The target is the divalent-cation tolerance protein CutA from Pirellulaceae: MDDRPQLVVCLTTVSDQQQAETLAQSLIDQHLAACVQIDAPIKSYYRWDGKICVDPEVRLVIKTAADQSDALMRGLQKLHPYTQPQIVMLPCSDADPGYVDWVRRSINGETRQ

The starting binder is a nanobody (VHH), numbered sequentially along its chain: QVQLVESGGGLVQAGDSLRLSCAASGRTDSLKAVAWFRQAPGKEREFVAAIQLGLGVTYYADSVRGRFTISKDNAKNTVNLRMNSLKSEDTAIYYCAAIENLRGSNIVRAEDYDYWGQGTQVTVSS

Computed backbone of the complex, before any changes:
Amino acid sequence: MDDRPQLVVCLTTVSDQQQAETLAQSLIDQHLAACVQIDAPIKSYYRWDGKICVDPEVRLVIKTAADQSDALMRGLQKLHPYTQPQIVMLPCSDADPGYVDWVRRSINGETRQ
Amino acid sequence: QVQLVESGGGLVQAGDSLRLSCAASGRTDSLKAVAWFRQAPGKEREFVAAIQLGLGVTYYADSVRGRFTISKDNAKNTVNLRMNSLKSEDTAIYYCAAIENLRGSNIVRAEDYDYWGQGTQVTVSS
């Protein structure tokens, strides 16, 4: 049995709902992700350009296949509205085989055609 | 170094349409957003519209929503502001501005913009 990670979850944040929806749509349209979930707004504390900032943000939870993760990273770097965005890949230690199959079909453009 | 040059201003009648253009030159591939601001005599500079260059997301001040449209013309490397249904209240100097270090929801704040054009006058007579 293949025990390597088959699925990754990618976390990123943007400034508002409109950016989140536009980014999510673009990732799905380009087959970079099978699913993009958009969370309720969060409050982020961080240091930027020498000062502590507090901003509302919107988090995206992105699901894709592990072998698509490099393409997803490059796509996010190109599309992301921030100068230095959070883009973090989390390999899944396990996942339902049927869900993994669905993810792979989705990024290959094969979902029910 | 980035240079911004506005064009398309002029004198028009209330109800008319006008198109402003902002041409960017220099090291433009680091830019994250372009915006239009305006300043009427005796008033503070106010936000009009912005476009985030990567995603194409647009933002509008309440006073212009539904009448103005900001867009990017990739063939000409310009950002345009189409202004419909102009009112005398729209009379102002219109400035193009660009930002390299976009963060969060600050796309509407003038103080966050790194580069500014010289401005173009729009005068709307009744």

All structures and binding outcomes below are computed predictions, and none has been measured.

## Candidate 1: positions 55 and 59

Leu55Ile and Tyr59Leu, both in the nanobody's CDR2 loop, greatly reduce predicted binding. In the starting sequence, which is the first parent, Leu55 nestles among CutA's Gln19, Thr22, Leu23, Leu79 and Pro81, a mostly helical patch. Tyr59 hydrogen-bonds to the target's Asp16 and Gln19. The candidate cannot be placed reliably on CutA, so its contacts are unknown, but isoleucine changes the shape at 55, and a leucine side chain at 59 cannot form hydrogen bonds.

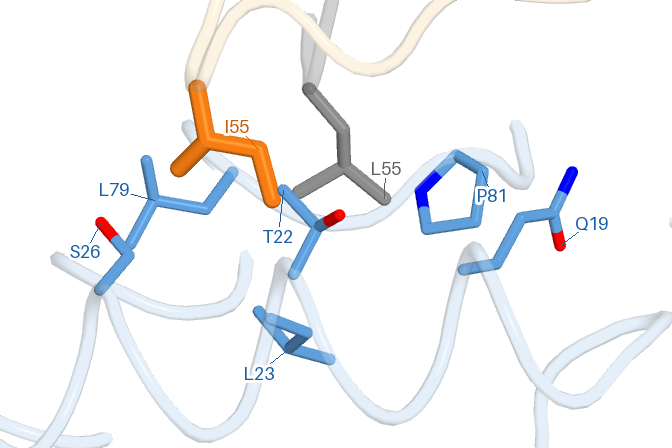
Leu55Ile is shown with the old side chain in gray, the new one in orange and target residues, including Thr22, Leu23 and Leu79, in blue. Each close-up shows one of several predicted models, with close polar atoms joined by dashes; the discussion ignores those that don't recur across predictions.

## Candidate 2: positions 55 and 104

With Leu55Phe and, in CDR3, Gly104Ala, predicted binding is sharply reduced, and no dependable complex emerges. Phenylalanine may be too bulky for the space leucine fills. Alanine may restrict the loop where the glycine backbone hydrogen-bonds to CutA's Ser15.

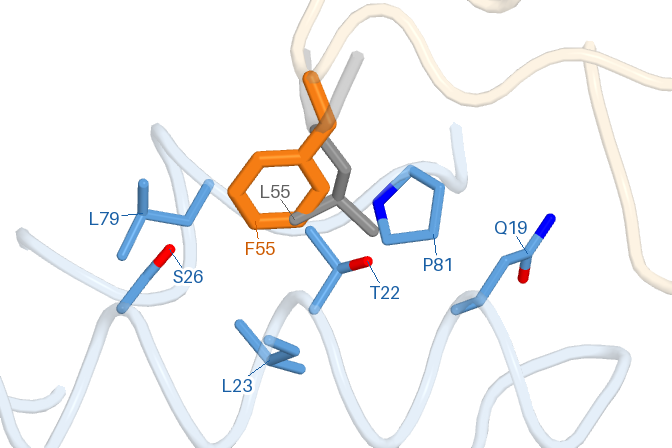
Leu55Phe is shown with target residues Thr22, Leu23, Leu79 and Pro81.

## Candidate 3: positions 102 and 103

The CDR3 mutations Leu102Ile and Arg103Tyr reduce predicted binding. In the parent sequence, Leu102 rests against CutA's Pro81 and hydrogen-bonds through its backbone to Thr83, while Arg103 lies against the target's Tyr46 and Trp48. The new arrangement is uncertain, although a rigid tyrosine may be a poor substitute for flexible arginine, whose positive charge suits aromatic rings.

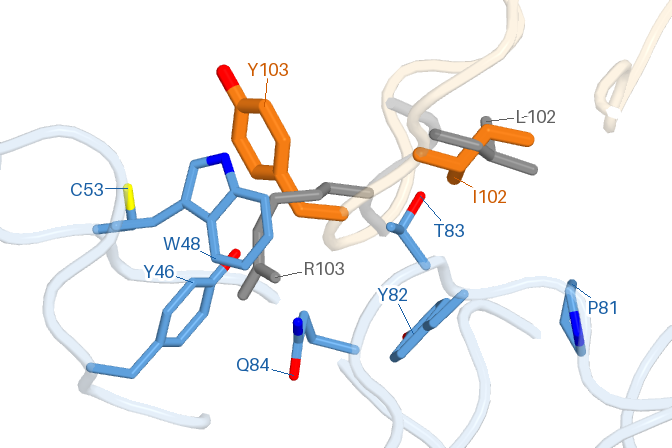
Leu102Ile and Arg103Tyr appear with target residues Tyr46, Trp48, Pro81 and Thr83.

## Candidate 4: positions 102 and 104

Pairing Leu102Ile with Gly104Leu reduces predicted binding. Ile102 keeps the backbone bond to CutA's Thr83 but shifts its packing from Pro81 to Tyr82. Leu104 meets the target's Tyr46 and Tyr82 and gives up the bond to Ser15. The new packing apparently does not repay these losses.

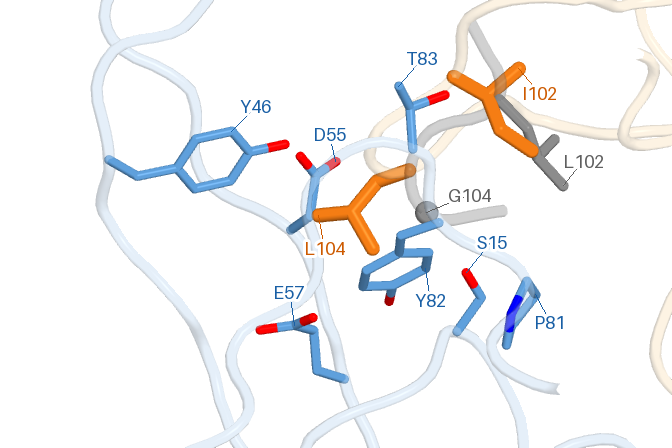
Leu102Ile and Gly104Leu appear with target residues Ser15, Tyr46, Pro81 and Tyr82.

## Candidate 5: positions 55 and 57

After Leu55Val and Val57Asp, predicted binding is greatly reduced. The parent's Val57 sits against Gln18, Gln19 and Thr22 on a CutA helix. The candidate's orientation is unresolved, but plausibly valine underfills the site at 55, and aspartate at 57 brings a charge that is costly to bury.

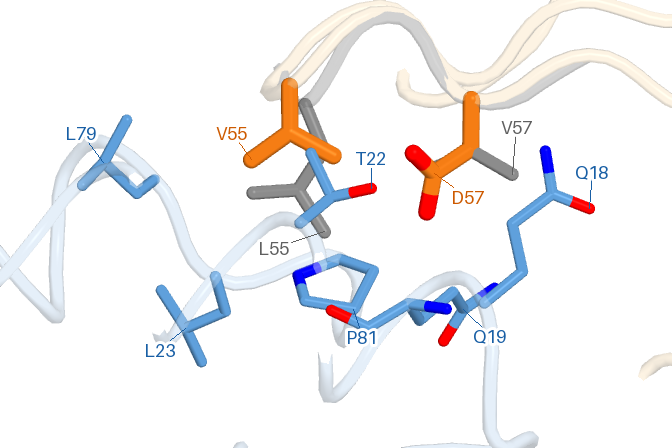
Leu55Val and Val57Asp are overlaid on the parent's pose, beside target residues Gln18, Gln19, Thr22 and Leu79.

## Candidate 6: positions 55 and 104

Leu55Met with Gly104Glu strongly reduces predicted binding, leaving no trustworthy contacts to inspect. Methionine is hydrophobic but lacks leucine's branched shape, and glutamate adds bulk and charge where glycine approaches CutA's Ser15. Either could be responsible.

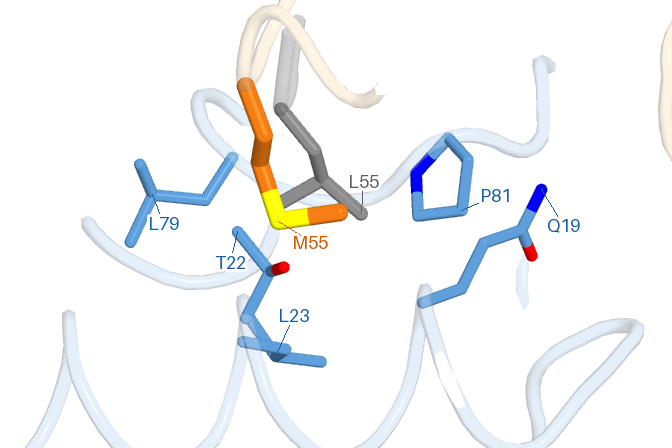
Leu55Met is shown with target residues Thr22, Leu23 and Leu79.

## Candidate 7: positions 55 and 58

Leu55Val returns alongside Thr58Ser, and predicted binding is heavily reduced. This complex is also uncertain. Because the parent's Thr58 only grazes CutA's Gln18 and serine is a mild replacement, the shortened side chain at 55 is the likelier cause.

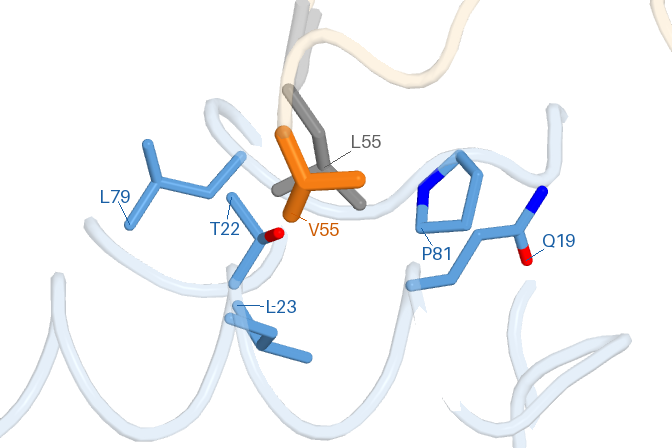
Leu55Val is shown with target residues Gln19, Leu23, Leu79 and Pro81.

## Candidate 8: positions 100 and 101

Glu100Val and Asn101Asp in CDR3 improve predicted binding. Position 100 keeps its backbone hydrogen bond to CutA's Thr83. Where Asn101 hardly reaches that threonine, Asp101 packs against it and hydrogen-bonds to its backbone. The nanobody also gains packing from Lys32 to Pro81 and from Leu102 to Tyr82, plus a bond from Arg103 to the Gln84 backbone.

Moving the negative charge along by one residue may seat CDR3 better on this target loop, since a carboxylate is a good partner for a backbone NH. Neither mutation can be credited alone, and both enter the parent sequence.

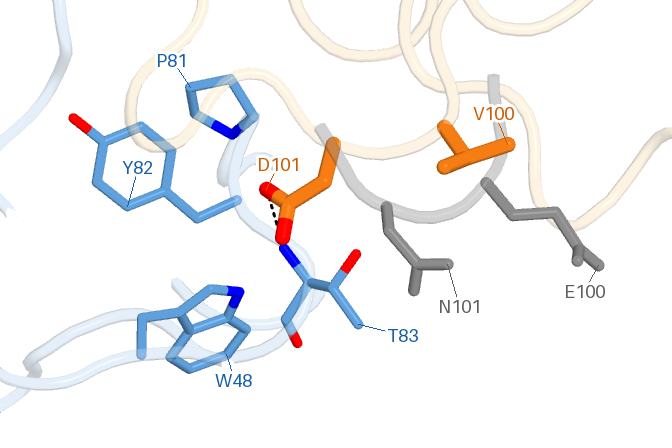
Glu100Val and Asn101Asp appear with target residues Pro81, Tyr82 and Thr83.

## Candidate 9: positions 59 and 101

With Tyr59Phe and Asp101Ser, predicted binding is greatly reduced. No reliable placement is found, perhaps because two polar anchors change at once: the tyrosine that bonds to CutA's Asp16 and Gln19, and the aspartate that bonds to its Thr83 backbone.

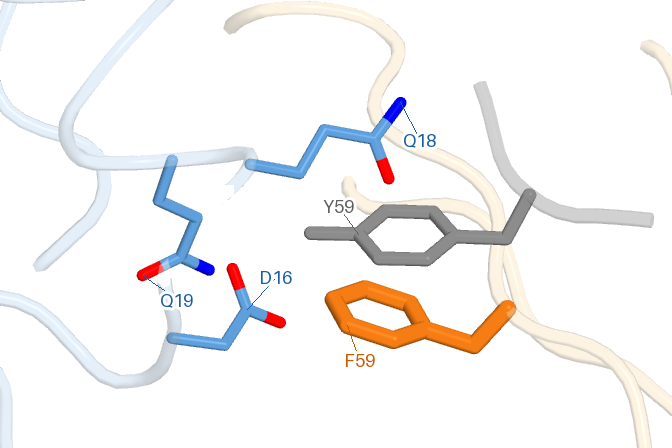
Tyr59Phe is shown with target residues Asp16, Gln18 and Gln19.

## Candidate 10: positions 31 and 108

Leu31Phe in CDR1 and Val108Ile in CDR3 leave predicted binding essentially unchanged. Neither position touches CutA consistently before or after mutation, which probably explains the result. The parent sequence stays as it is.

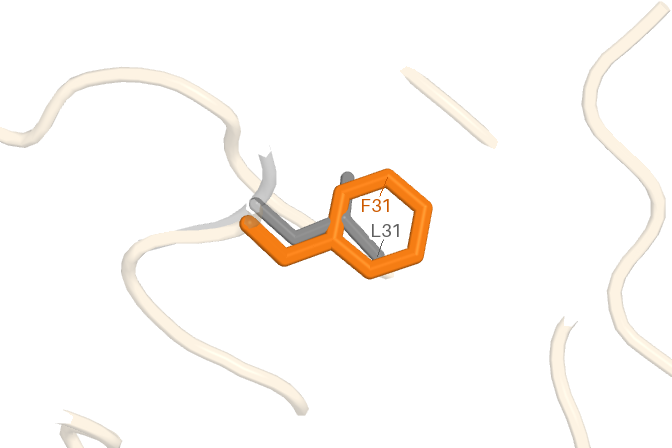
Leu31Phe is shown, with no target residue near enough to draw.

## Candidate 11: positions 54 and 59

Combining Gly54Val and Tyr59Asn reduces predicted binding. Val54 packs against CutA's Leu79, which glycine only brushes, but the shorter Asn59 bonds to Gln18 instead of Asp16 and Gln19. The nanobody's Lys32 and Gln52 both leave target Pro81, with Gln52 turning to Gln19. The lost contacts seem to outweigh the new ones.

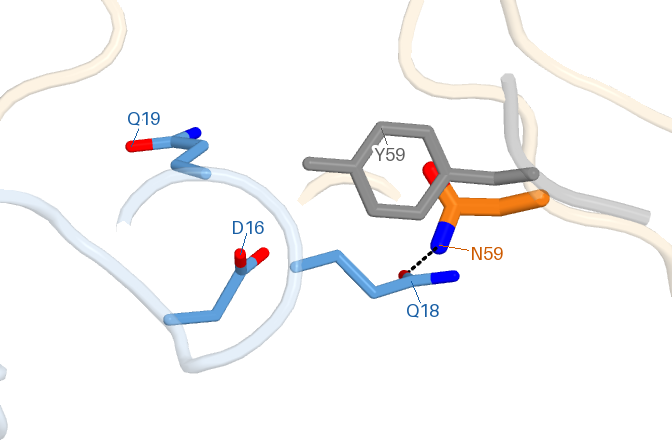
Tyr59Asn is shown with target residues Asp16, Gln18 and Gln19.

## Candidate 12: position 110

With Ala110Leu in CDR3, predicted binding is about the same. Neither side chain makes lasting contact with CutA, so the extra hydrophobic surface appears to have no partner there. The mutation is not kept.

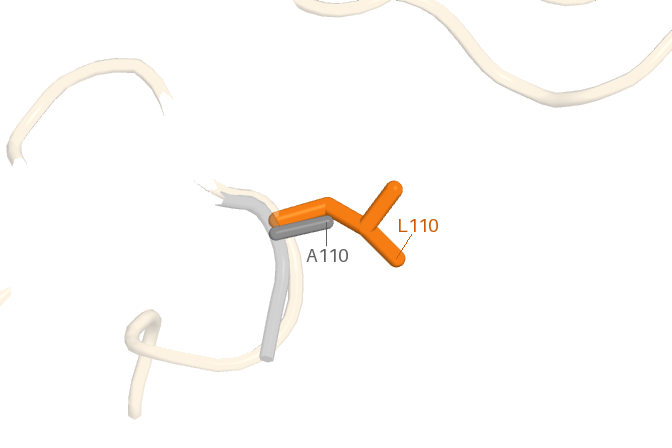
Ala110Leu is shown, with no target residue within drawing range.

## Candidate 13: position 59

Tyr59Phe alone sharply reduces predicted binding. Removing just the hydroxyl eliminates the hydrogen bonds to CutA's Asp16 and Gln19, and the ring now merely skims Gln18. Despite some gains elsewhere, the nanobody's Gln52 and Leu55 lose target Pro81, and its Thr58 loses a backbone bond to Gln18. This suggests that the hydroxyl helps position much of CDR2.

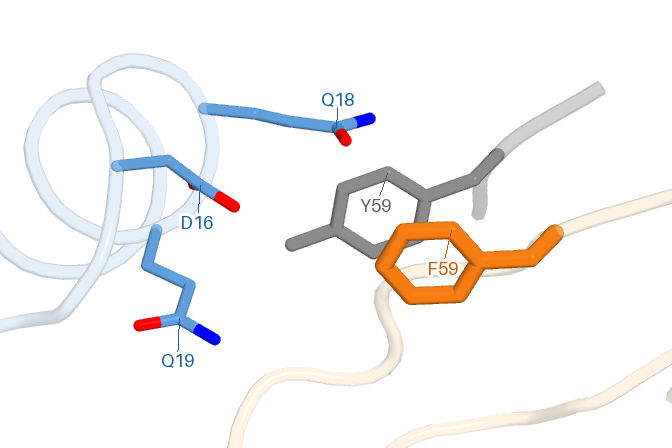
Tyr59Phe appears beside target residues Asp16, Gln18 and Gln19.

## Candidate 14: positions 33 and 52

Ala33Gly in CDR1 joins Gln52Leu in CDR2, and predicted binding is improved. Position 52 trades packing against CutA's Pro81 for packing against Gln19, where leucine may suit the nonpolar stem of the side chain. Position 33 has no persistent target contact either way, though it could influence loop shape. Both mutations are carried into the parent sequence.

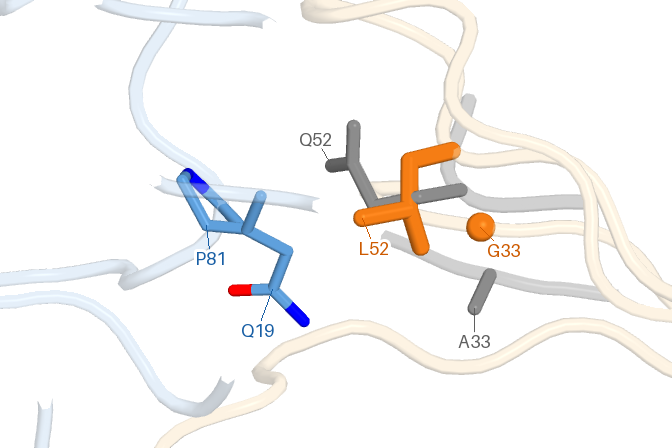
Ala33Gly and Gln52Leu appear with target residues Gln19 and Pro81.

## Candidate 15: position 54

Gly54Ala improves predicted binding. Glycine only brushes CutA's Lys78 and Leu79, whereas alanine's methyl group settles against Leu79, and the neighboring nanobody residue Leu55 gains contact with target Thr22. The methyl probably fills a small hydrophobic gap. Valine also reaches Leu79 in candidate 11, where losing Tyr59 may mask any benefit. Ala54 joins the parent sequence.

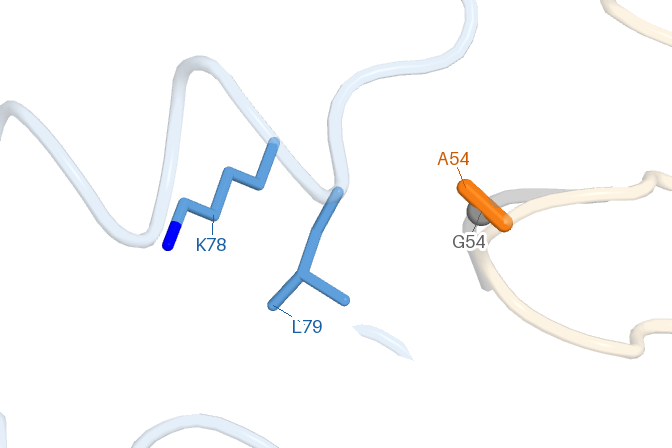
Gly54Ala is shown with target residues Lys78 and Leu79.

## Candidate 16: positions 52 and 102

After Leu52Val and Leu102Ile, predicted binding is reduced. The shorter Val52 scarcely reaches CutA's Gln19. Ile102 keeps its packing and backbone bond with target Pro81 but loses Tyr82, as does the nanobody's Asp101. Although Gly104 regains its bond to target Ser15, side chains that branch next to the backbone seem to fit less well than the leucines.

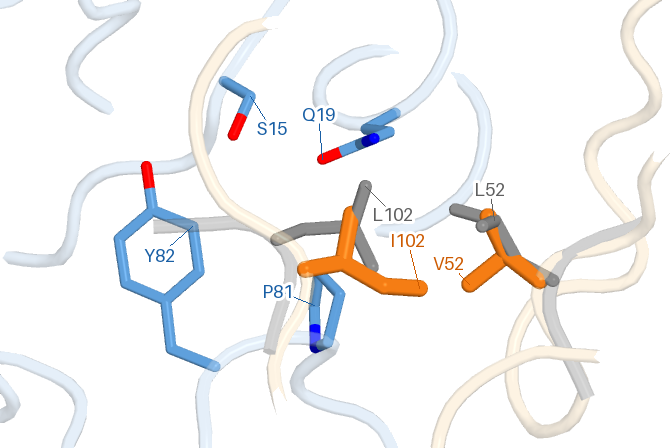
Leu52Val and Leu102Ile appear with target residues Gln19, Pro81 and Tyr82.

## Candidate 17: positions 103 and 104

Arg103Tyr and Gly104Ser greatly reduce predicted binding. The parent's Arg103 lies against CutA's Tyr46 and Tyr82 and bonds to the Gln84 backbone, while Tyr103 makes only glancing contact with those rings. Ser104 gains a backbone bond to target Ser15 and packing against Asp55, but the nanobody's Asp101 loses its hold on Tyr82 and the Thr83 backbone. Losing arginine is a plausible cause, though it is not tested alone.

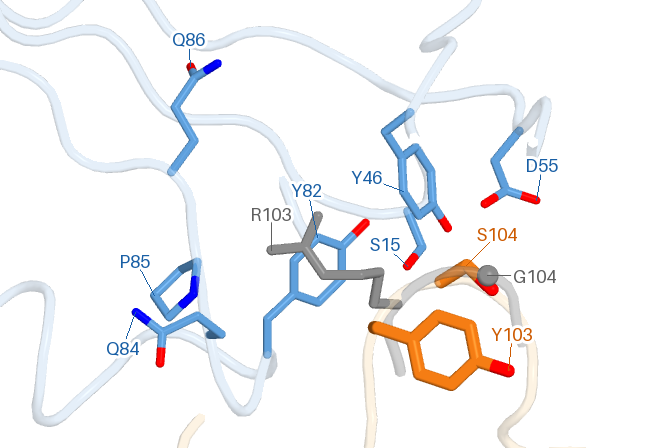
Arg103Tyr and Gly104Ser appear with target residues Ser15, Tyr46, Asp55, Tyr82 and Gln84.

## What the predictions favor

The best design is candidate 15, which carries Ala33Gly, Gln52Leu, Gly54Ala, Glu100Val and Asn101Asp. Its predicted binding is greatly improved over the start, and its interface is modelled with confidence.

Its sequence is: QVQLVESGGGLVQAGDSLRLSCAASGRTDSLKGVAWFRQAPGKEREFVAAILLALGVTYYADSVRGRFTISKDNAKNTVNLRMNSLKSEDTAIYYCAAIVDLRGSNIVRAEDYDYWGQGTQVTVSS

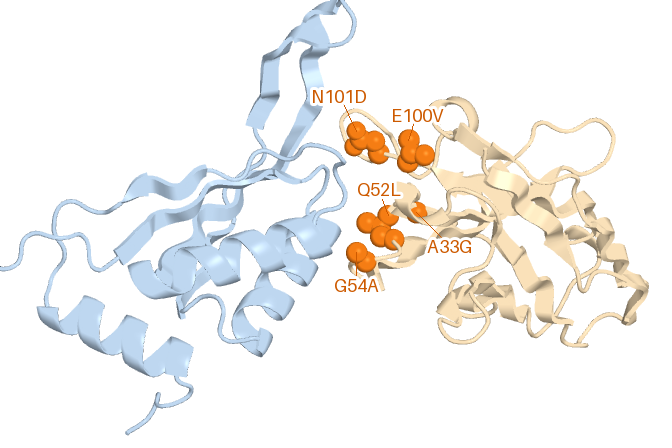
The final complex shows CutA in pale blue and the nanobody in pale orange, with side chains that differ from the start as orange spheres.

Against CutA's helices, the predictions favor closely fitted nonpolar side chains in CDR2: leucine at 52 against Gln19, alanine at 54 against Leu79, leucine at 55 in the patch around Leu23, and valine at 57 against Gln18 and Thr22. Position 59 calls for tyrosine, whose hydroxyl bonds to the target's Asp16 and Gln19. Single mutations make the evidence most direct at 54 and 59.

Along the target loop from Pro81 to Gln84, they favor CDR3 residues that combine packing with hydrogen bonds to the backbone: aspartate at 101, leucine at 102 and arginine at 103. The nanobody's Val100 adds a backbone bond to Thr83, and its Lys32 rests on Pro81.

The predictions argue against removing the Tyr59 hydroxyl. They also disfavor replacing the binder's Leu55, Leu102, Arg103 or Gly104, although that evidence comes from paired mutations. Enlarging side chains that do not reach CutA brings no predicted gain.